# Side-chain swaps in a nanobody against a plasmid stabilization protein

The target was a bacterial plasmid stabilization system protein: MLPVIYTPIAEKYFKKLKDKALKKVFKEAVLNIRKNPAIGQVKTGDLSGLYSLDIYHNHTNYELAYRISKLENGDMVVIIMAGTRENFYKELKRYLFR

The starting nanobody (VHH), numbered sequentially along its chain, was: EVQLVESGGGLVKPGGSLRLSCAASGFTFSDYYMAWFRQAPGKEREFVSAISPNGRTNYARSVKGRFTISRDNAKNSLYLQMNSLRAEDTAVYYCAAATYSPRRGYSEAYKYWGQGTLVTVSS

No experiment stands behind these structures or binding outcomes; all are computed predictions.

## The CDR3 and CDR1 loops

The first mutant carried K111H in the binder's CDR3 and, from what the model said, likely diminished binding. The swap replaced a long, positively charged side chain with a shorter, mostly neutral ring. Neither the starting design nor the mutant could be placed reliably on the target, so no contact explained the loss. The starting design remained the current lead.

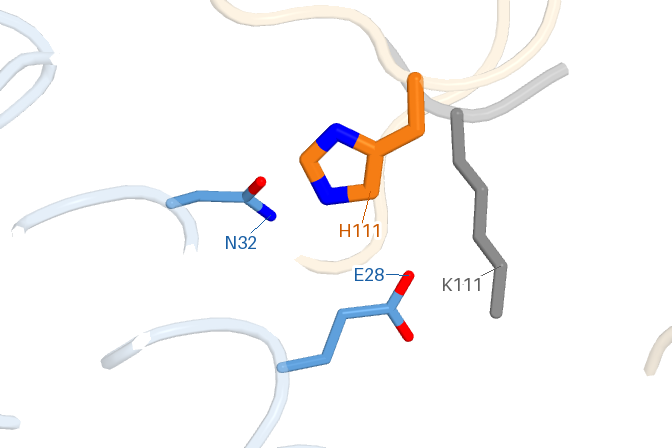
K111H is shown near target Glu28 and Asn32, with the old side chain in gray, the new one in orange and the target's residues in blue. Here and below, any dashes link polar atoms that lie close in one sampled model; the text goes by what most predictions agree on, which may be fewer bonds.

Had S101I been made in CDR3, binding would probably have been compromised. Isoleucine put a branched hydrocarbon where serine had offered a small hydroxyl group. With the binding mode still uncertain, neither bulk nor lost polarity could be singled out, and the swap was dropped.

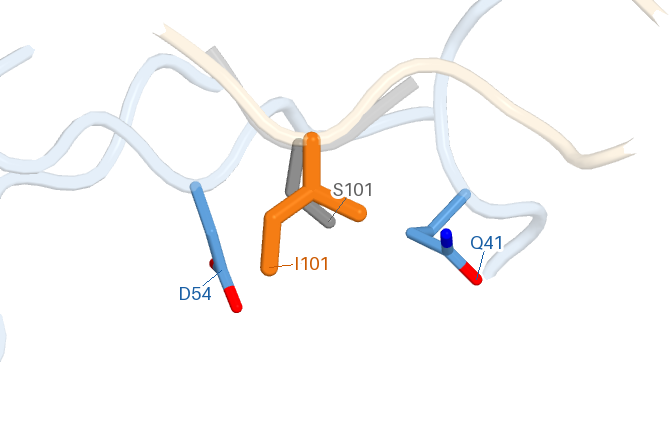
S101I is shown with target Gln41 and Asp54.

Predicted affinity decreased following R103F, also in CDR3. Phenylalanine has neither the charge nor the side-chain hydrogen bond donors of arginine, but there was no dependable structure to show whether these mattered. The binder kept Arg103.

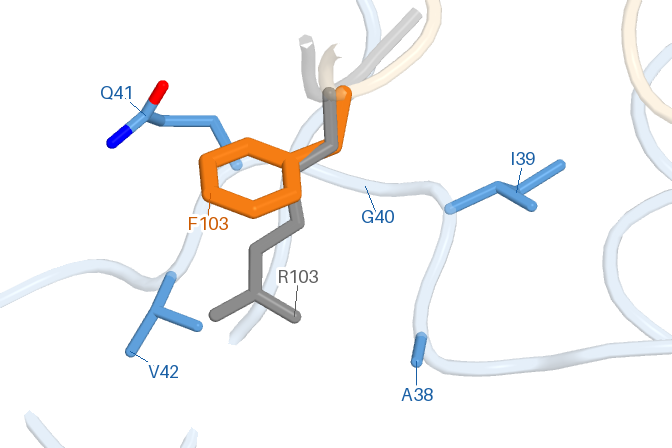
R103F is shown with the target stretch from Ala38 to Val42.

The CDR1 mutant Y33F had a computed affinity similar to that of the current lead. It kept the aromatic ring and removed only the hydroxyl. Because both complexes were poorly defined, the tie said little about that group's role, and the binder retained Tyr33.

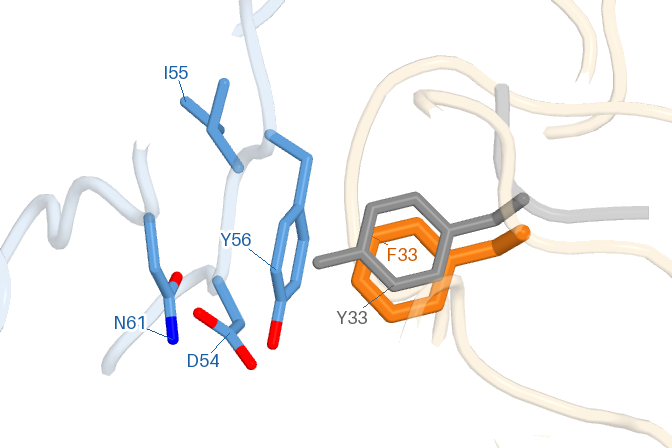
Y33F is shown with target Asp54, Ile55, Tyr56 and Asn61.

## CDR2 and the middle of CDR3

According to the model, N54Y in CDR2 likely enhanced binding. The binder had lacked a settled position with Asn54, but now adopted a defined one. Its new Tyr54 lay against Tyr56 on a target strand and formed a hydrogen bond to Arg85 in a target loop. Tyrosine probably suited this site by combining a broad packing surface with a polar tip. This mutant became the current lead.

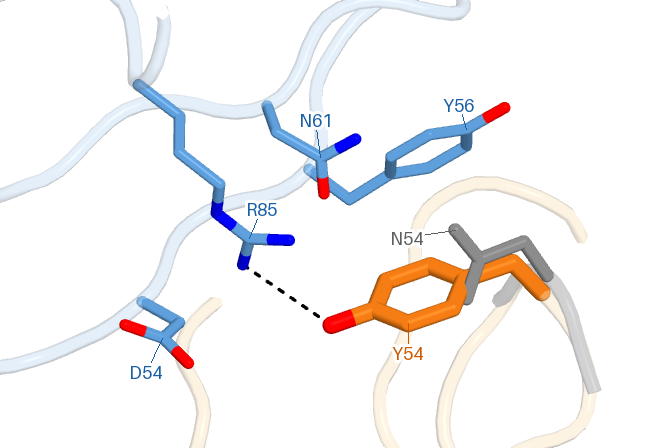
N54Y is shown with target Asp54, Tyr56, Asn61 and Arg85.

With S101N in CDR3, binding would probably have been greatly improved. Binder Ser101 already rested against target Asp54, and the two shared a backbone hydrogen bond. Asn101 preserved these contacts and added hydrogen bonds to both the side chain and the backbone of Asp54, while its own backbone bonded to target Gln41. The amide apparently reached partners that the shorter serine could not.

Nearby, binder Arg103 gained contact with target Val42 and lost its bond to the backbone of target Ala38, while binder Tyr100 lost contact with target Ile55. The current lead became N54Y/S101N.

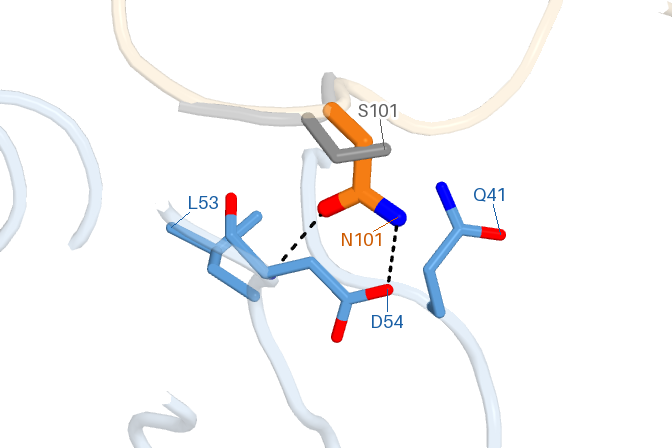
S101N is shown with target Gln41, Leu53 and Asp54.

Modelled affinity fell sharply following Y100N at the adjacent CDR3 position. Binder Tyr100 had nestled among the target's helical residues Ala29, Asn32 and Ile39 and its strand residue Leu53, with a hydrogen bond to Asn32. The mutant could no longer be placed with confidence and was discarded. A small amide was probably unable to cover this largely hydrophobic patch.

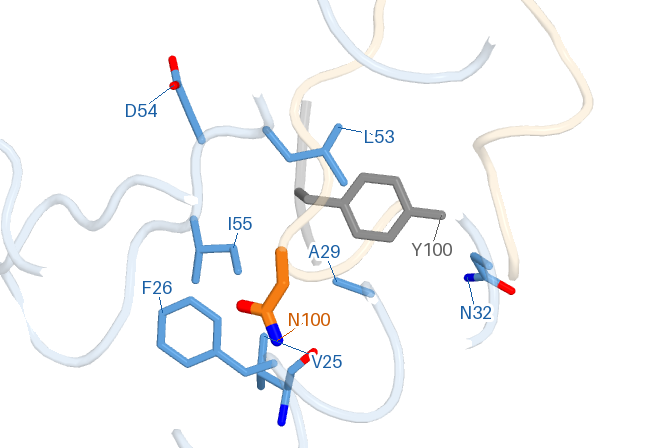
Y100N is shown laid onto the earlier design's pose, with target residues including Ala29, Asn32, Leu53 and Ile55.

Mutant Y100W had a much lower predicted affinity than the current lead. Tryptophan touched the same target residues as tyrosine, and Glu28 as well, but lacked the hydrogen bond to Asn32. Elsewhere, binder Asp31 parted from target His57, binder Tyr33 parted from target Ile55, and binder Tyr54 lost its bond to target Arg85. The larger ring may have shifted the whole nanobody. Together, the swaps at this position suggested a need for tyrosine's particular size and reach, and Tyr100 stayed.

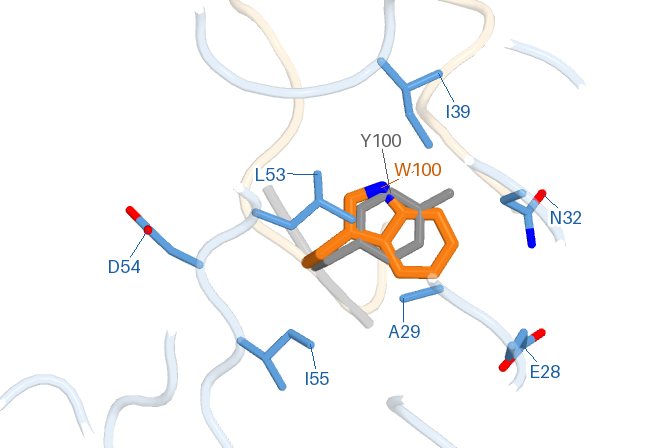
Y100W is shown with target residues including Glu28, Ala29, Asn32, Ile39 and Leu53.

The model indicated that P53F in CDR2 likely diminished binding severely. Binder Pro53 had sat against target Tyr56, whereas the mutant gave no trustworthy arrangement of the two proteins. Phenylalanine may have been too bulky for the site, or the loop may have depended on proline's rigidity. The swap was not kept.

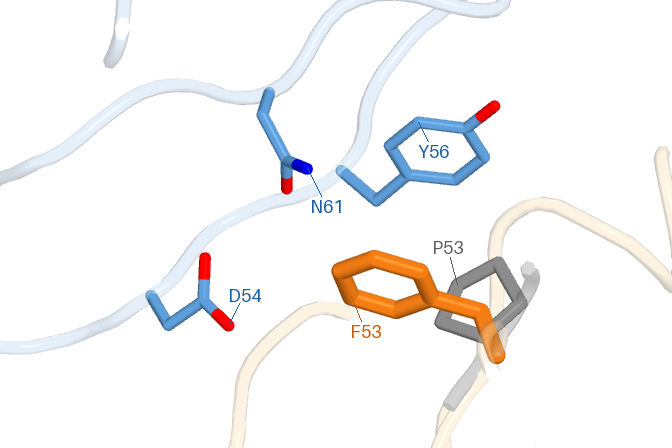
P53F is shown with target Asp54, Tyr56 and Asn61.

Had N101K been introduced in CDR3, binding would probably have suffered. Lysine might seem a natural partner for target Asp54, yet no salt bridge appeared. Packing and backbone pairing with Asp54 survived, but the amide's hydrogen bonds vanished, as did the bond to target Gln41. Binder Tyr33 also lost contact with target Asp54 and Ile55, and binder Tyr54 released target Arg85, although binder Arg103 regained its bond to target Ala38. Opposite charge seemed a poor substitute for well-placed hydrogen bonds, and Asn101 was retained.

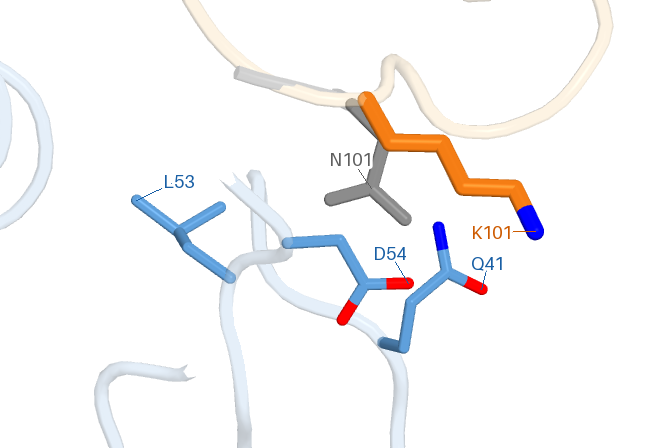
N101K is shown with target Gln41, Leu53 and Asp54.

## CDR3 beside target Ile39 and Asp54

Computed affinity dropped steeply following A109M in CDR3. The methyl group of binder Ala109 had touched target Ile39, but with methionine the complex became ill-defined. Both side chains are hydrophobic, so the likelier difficulty was a lack of room for the longer one. The current lead was unchanged.

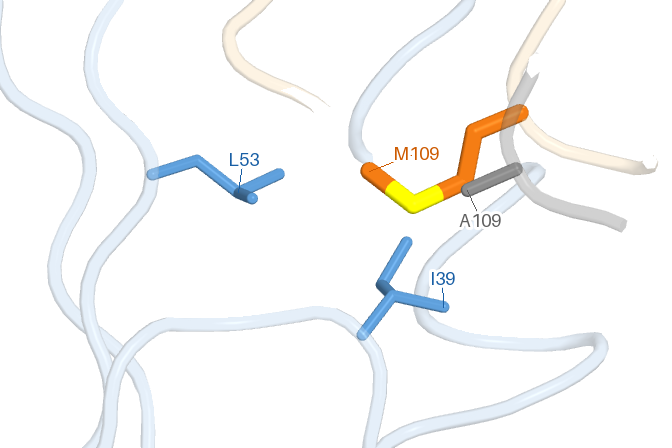
A109M is shown with target Ile39 and Leu53.

The CDR3 mutant Y106V had a lower expected affinity than the current lead. Binder Tyr106 had spanned Ala38 and Ile39 in a target helix, whereas valine reached only Ile39. Binder Tyr100 also lost its packing against target Asn32. Valine was presumably too short to cover the same surface as the ring, and it was set aside.

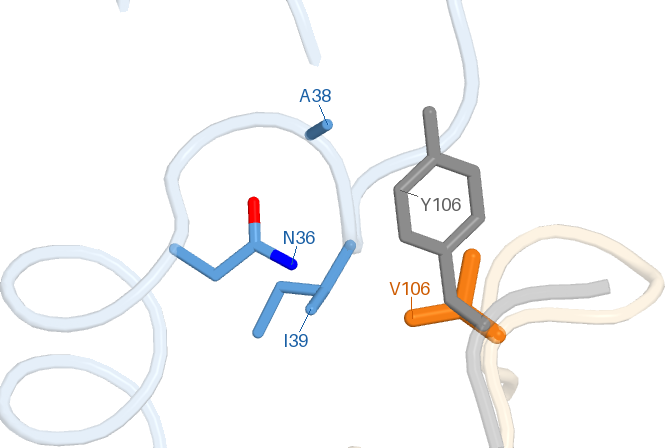
Y106V is shown with target Asn36, Ala38 and Ile39.

By the model's account, N101L in CDR3 likely weakened binding greatly. Leucine is close to asparagine in size, and its backbone still bonded to target Gln41 and Asp54, but its side chain could only rest against Asp54. As with lysine, binder Tyr33 lost target Asp54 and Ile55, and binder Tyr54 lost target Arg85. New hydrogen bonds from binder Arg103 and Tyr106 to target Ala38 and Asn36, respectively, did not compensate. The comparison pointed to the amide's polarity as the valuable feature, and the swap was rejected.

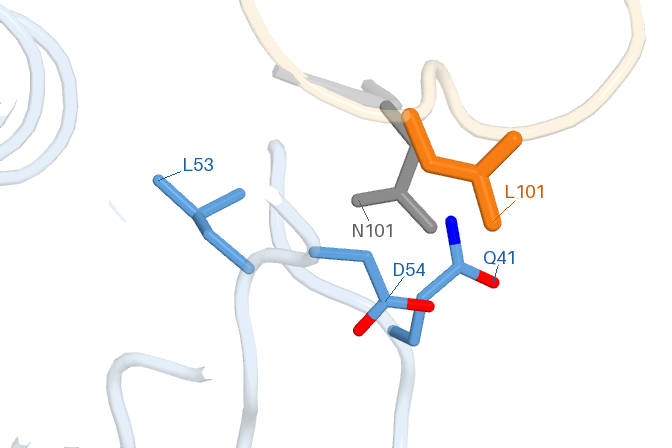
N101L is shown with target Gln41, Leu53 and Asp54.

## CDR1 and the first half of CDR3

With D31N in CDR1, binding would probably have been about the same. Binder Asp31 lay against target His57 and formed a hydrogen bond to the backbone of target Asn58. Asparagine kept both interactions and added a bond to the Asn58 side chain, while binder Tyr100 lost its packing against target Asn32. Gain and loss may have cancelled, and the current lead stood.

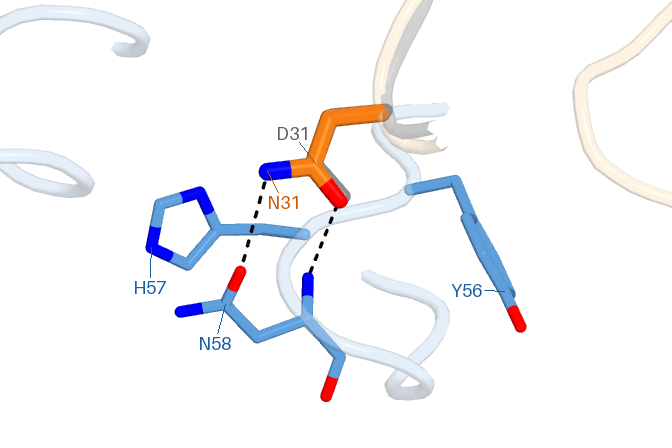
D31N is shown with target Tyr56, His57 and Asn58.

Predicted affinity decreased greatly following N101Y in CDR3. Where binder Asn101 had bonded to target Gln41 and Asp54, tyrosine left no reliable binding mode. Its hydroxyl can form hydrogen bonds, but the large ring probably held that group too far out to replace the compact amide. Asn101 again stayed.

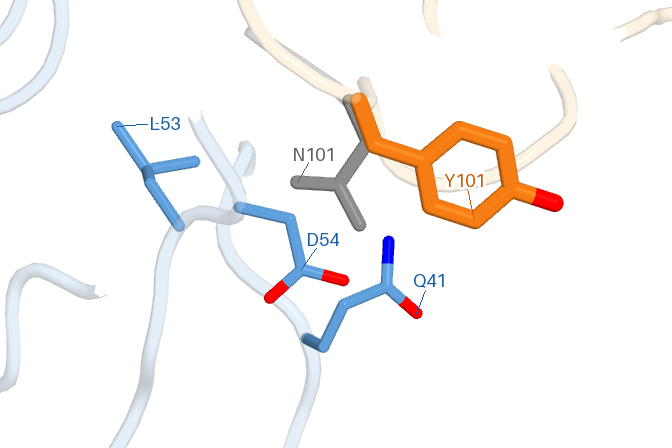
N101Y is shown with target Gln41, Leu53 and Asp54.

Mutant P102V, one residue further along CDR3, had a higher modelled affinity than the current lead. The backbone of binder Pro102 had formed a hydrogen bond to target Gln41, whereas valine only grazed target Ile39 and Gln41. Binder Arg103 recovered its bond to the backbone of target Ala38 but lost contact with Val42, and binder Tyr100 lost its packing against target Asn32.

These contacts did not readily explain the gain, since the Ala38 bond had also appeared in less favored mutants. Removing proline's constraint may have let the loop settle more comfortably. The current lead became N54Y/S101N/P102V.

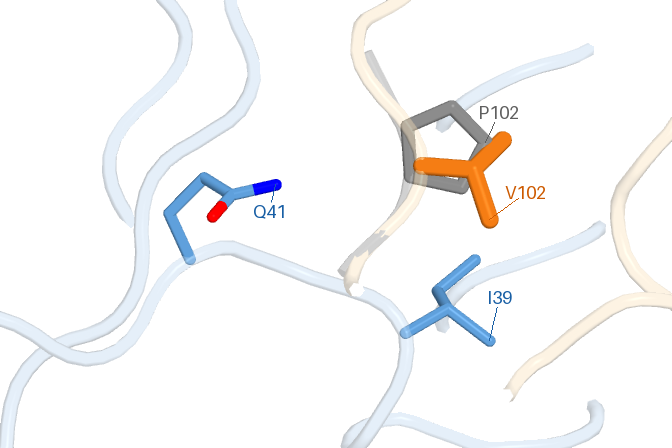
P102V is shown with target Ile39 and Gln41.

From what the model said, Y33D in CDR1 likely caused a large loss of binding. Binder Tyr33 had lain across Asp54, Ile55 and Tyr56 of the target strand, and the mutant found no convincing position. Aspartate removed the ring and would have brought a negative charge near target Asp54. Given the earlier tie with phenylalanine, the ring plausibly mattered more than the hydroxyl, although that comparison involved uncertain complexes. Tyr33 was kept.

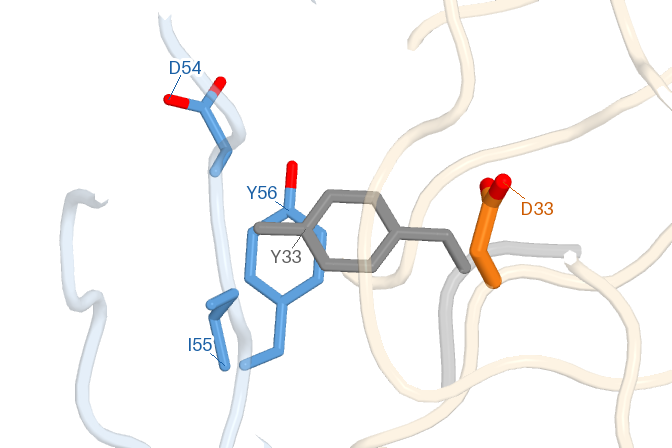
Y33D is shown with target Asp54, Ile55 and Tyr56.

Had T99V been made in CDR3, binding would probably have been impaired. Threonine and valine have nearly the same shape, and both touched Val25 in a target helix. Binder Tyr100 even regained its packing against target Asn32, so the contacts did not account for the decline. The threonine hydroxyl may have helped with solvation or loop shape, and the swap was dropped.

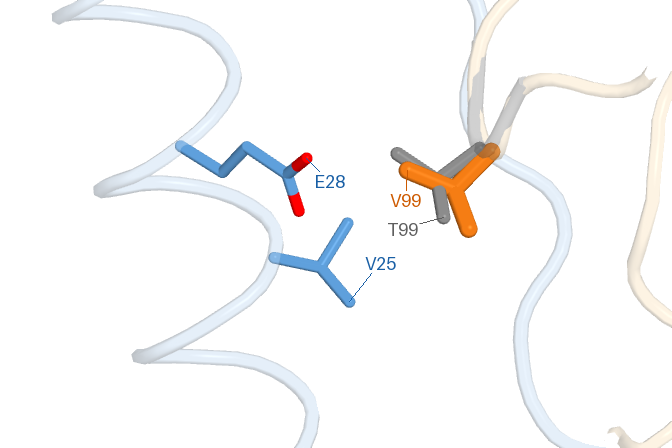
T99V is shown with target Val25 and Glu28.

When D31N was tried in CDR1 of the current lead, which now contained Val102, predicted affinity increased. As before, binder Asn31 preserved the contacts with target His57 and the Asn58 backbone and added a hydrogen bond to the Asn58 side chain. An amide can both donate and accept such bonds, which probably suited this loop. This time nothing was lost elsewhere, as binder Tyr100 had already given up its packing against target Asn32. That difference may explain the changed outcome, and the swap was kept.

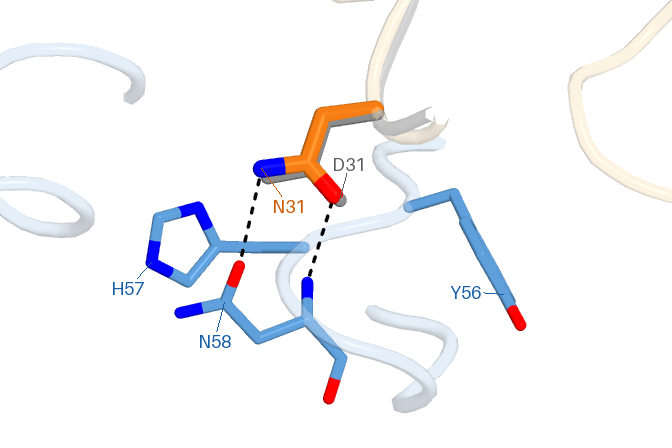
D31N is shown in the Val102 background with target Tyr56, His57 and Asn58.

## The whole interface

The best design was D31N/N54Y/S101N/P102V, which had a confidently modelled interface and was predicted to bind far better than the starting nanobody.

Its sequence was: EVQLVESGGGLVKPGGSLRLSCAASGFTFSNYYMAWFRQAPGKEREFVSAISPYGRTNYARSVKGRFTISRDNAKNSLYLQMNSLRAEDTAVYYCAAATYNVRRGYSEAYKYWGQGTLVTVSS

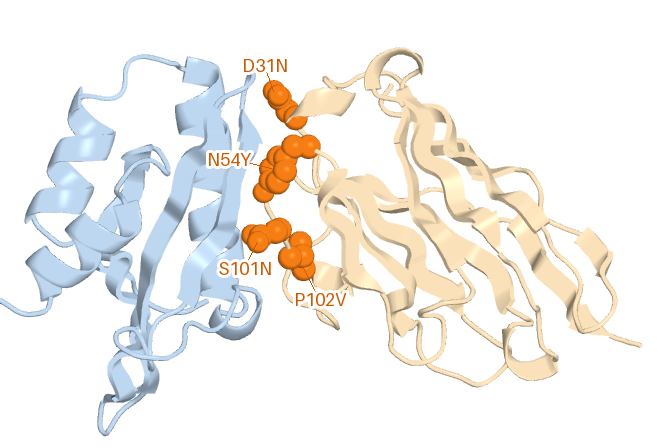
The final complex is shown with the target in pale blue, the binder in pale orange and the side chains that differ from the start as orange spheres.

Along the target strand from Asp54 to His57, the predictions favored compact amides and well-fitted rings. Binder Asn101 bonded to target Asp54 and was preferred over serine, lysine, leucine and tyrosine. Binder Tyr33, Pro53 and Tyr54 gathered around target Tyr56, with Tyr54 also reaching target Arg85. Binder Asn31 engaged target His57 and Asn58, although its advantage emerged only alongside Val102.

Around target Ile39, the predictions favored tyrosines at binder positions 100 and 106 and a small alanine at 109. They preferred threonine at 99 and valine at 102, whose backbone bonded to target Gln41 in the final complex. Charged binder residues completed that interface: Arg103 lay along target Ala38 to Val42, Glu108 bonded to target Asn36, and Lys111 formed a salt bridge with target Glu28.

The binder changes that the predictions disfavored were added bulk at 53, 100 or 109, loss of the ring at 33, 100 or 106, and nonpolar replacements at 99 or 101. With less structural support, they also argued against giving up the positive side chains at 103 and 111.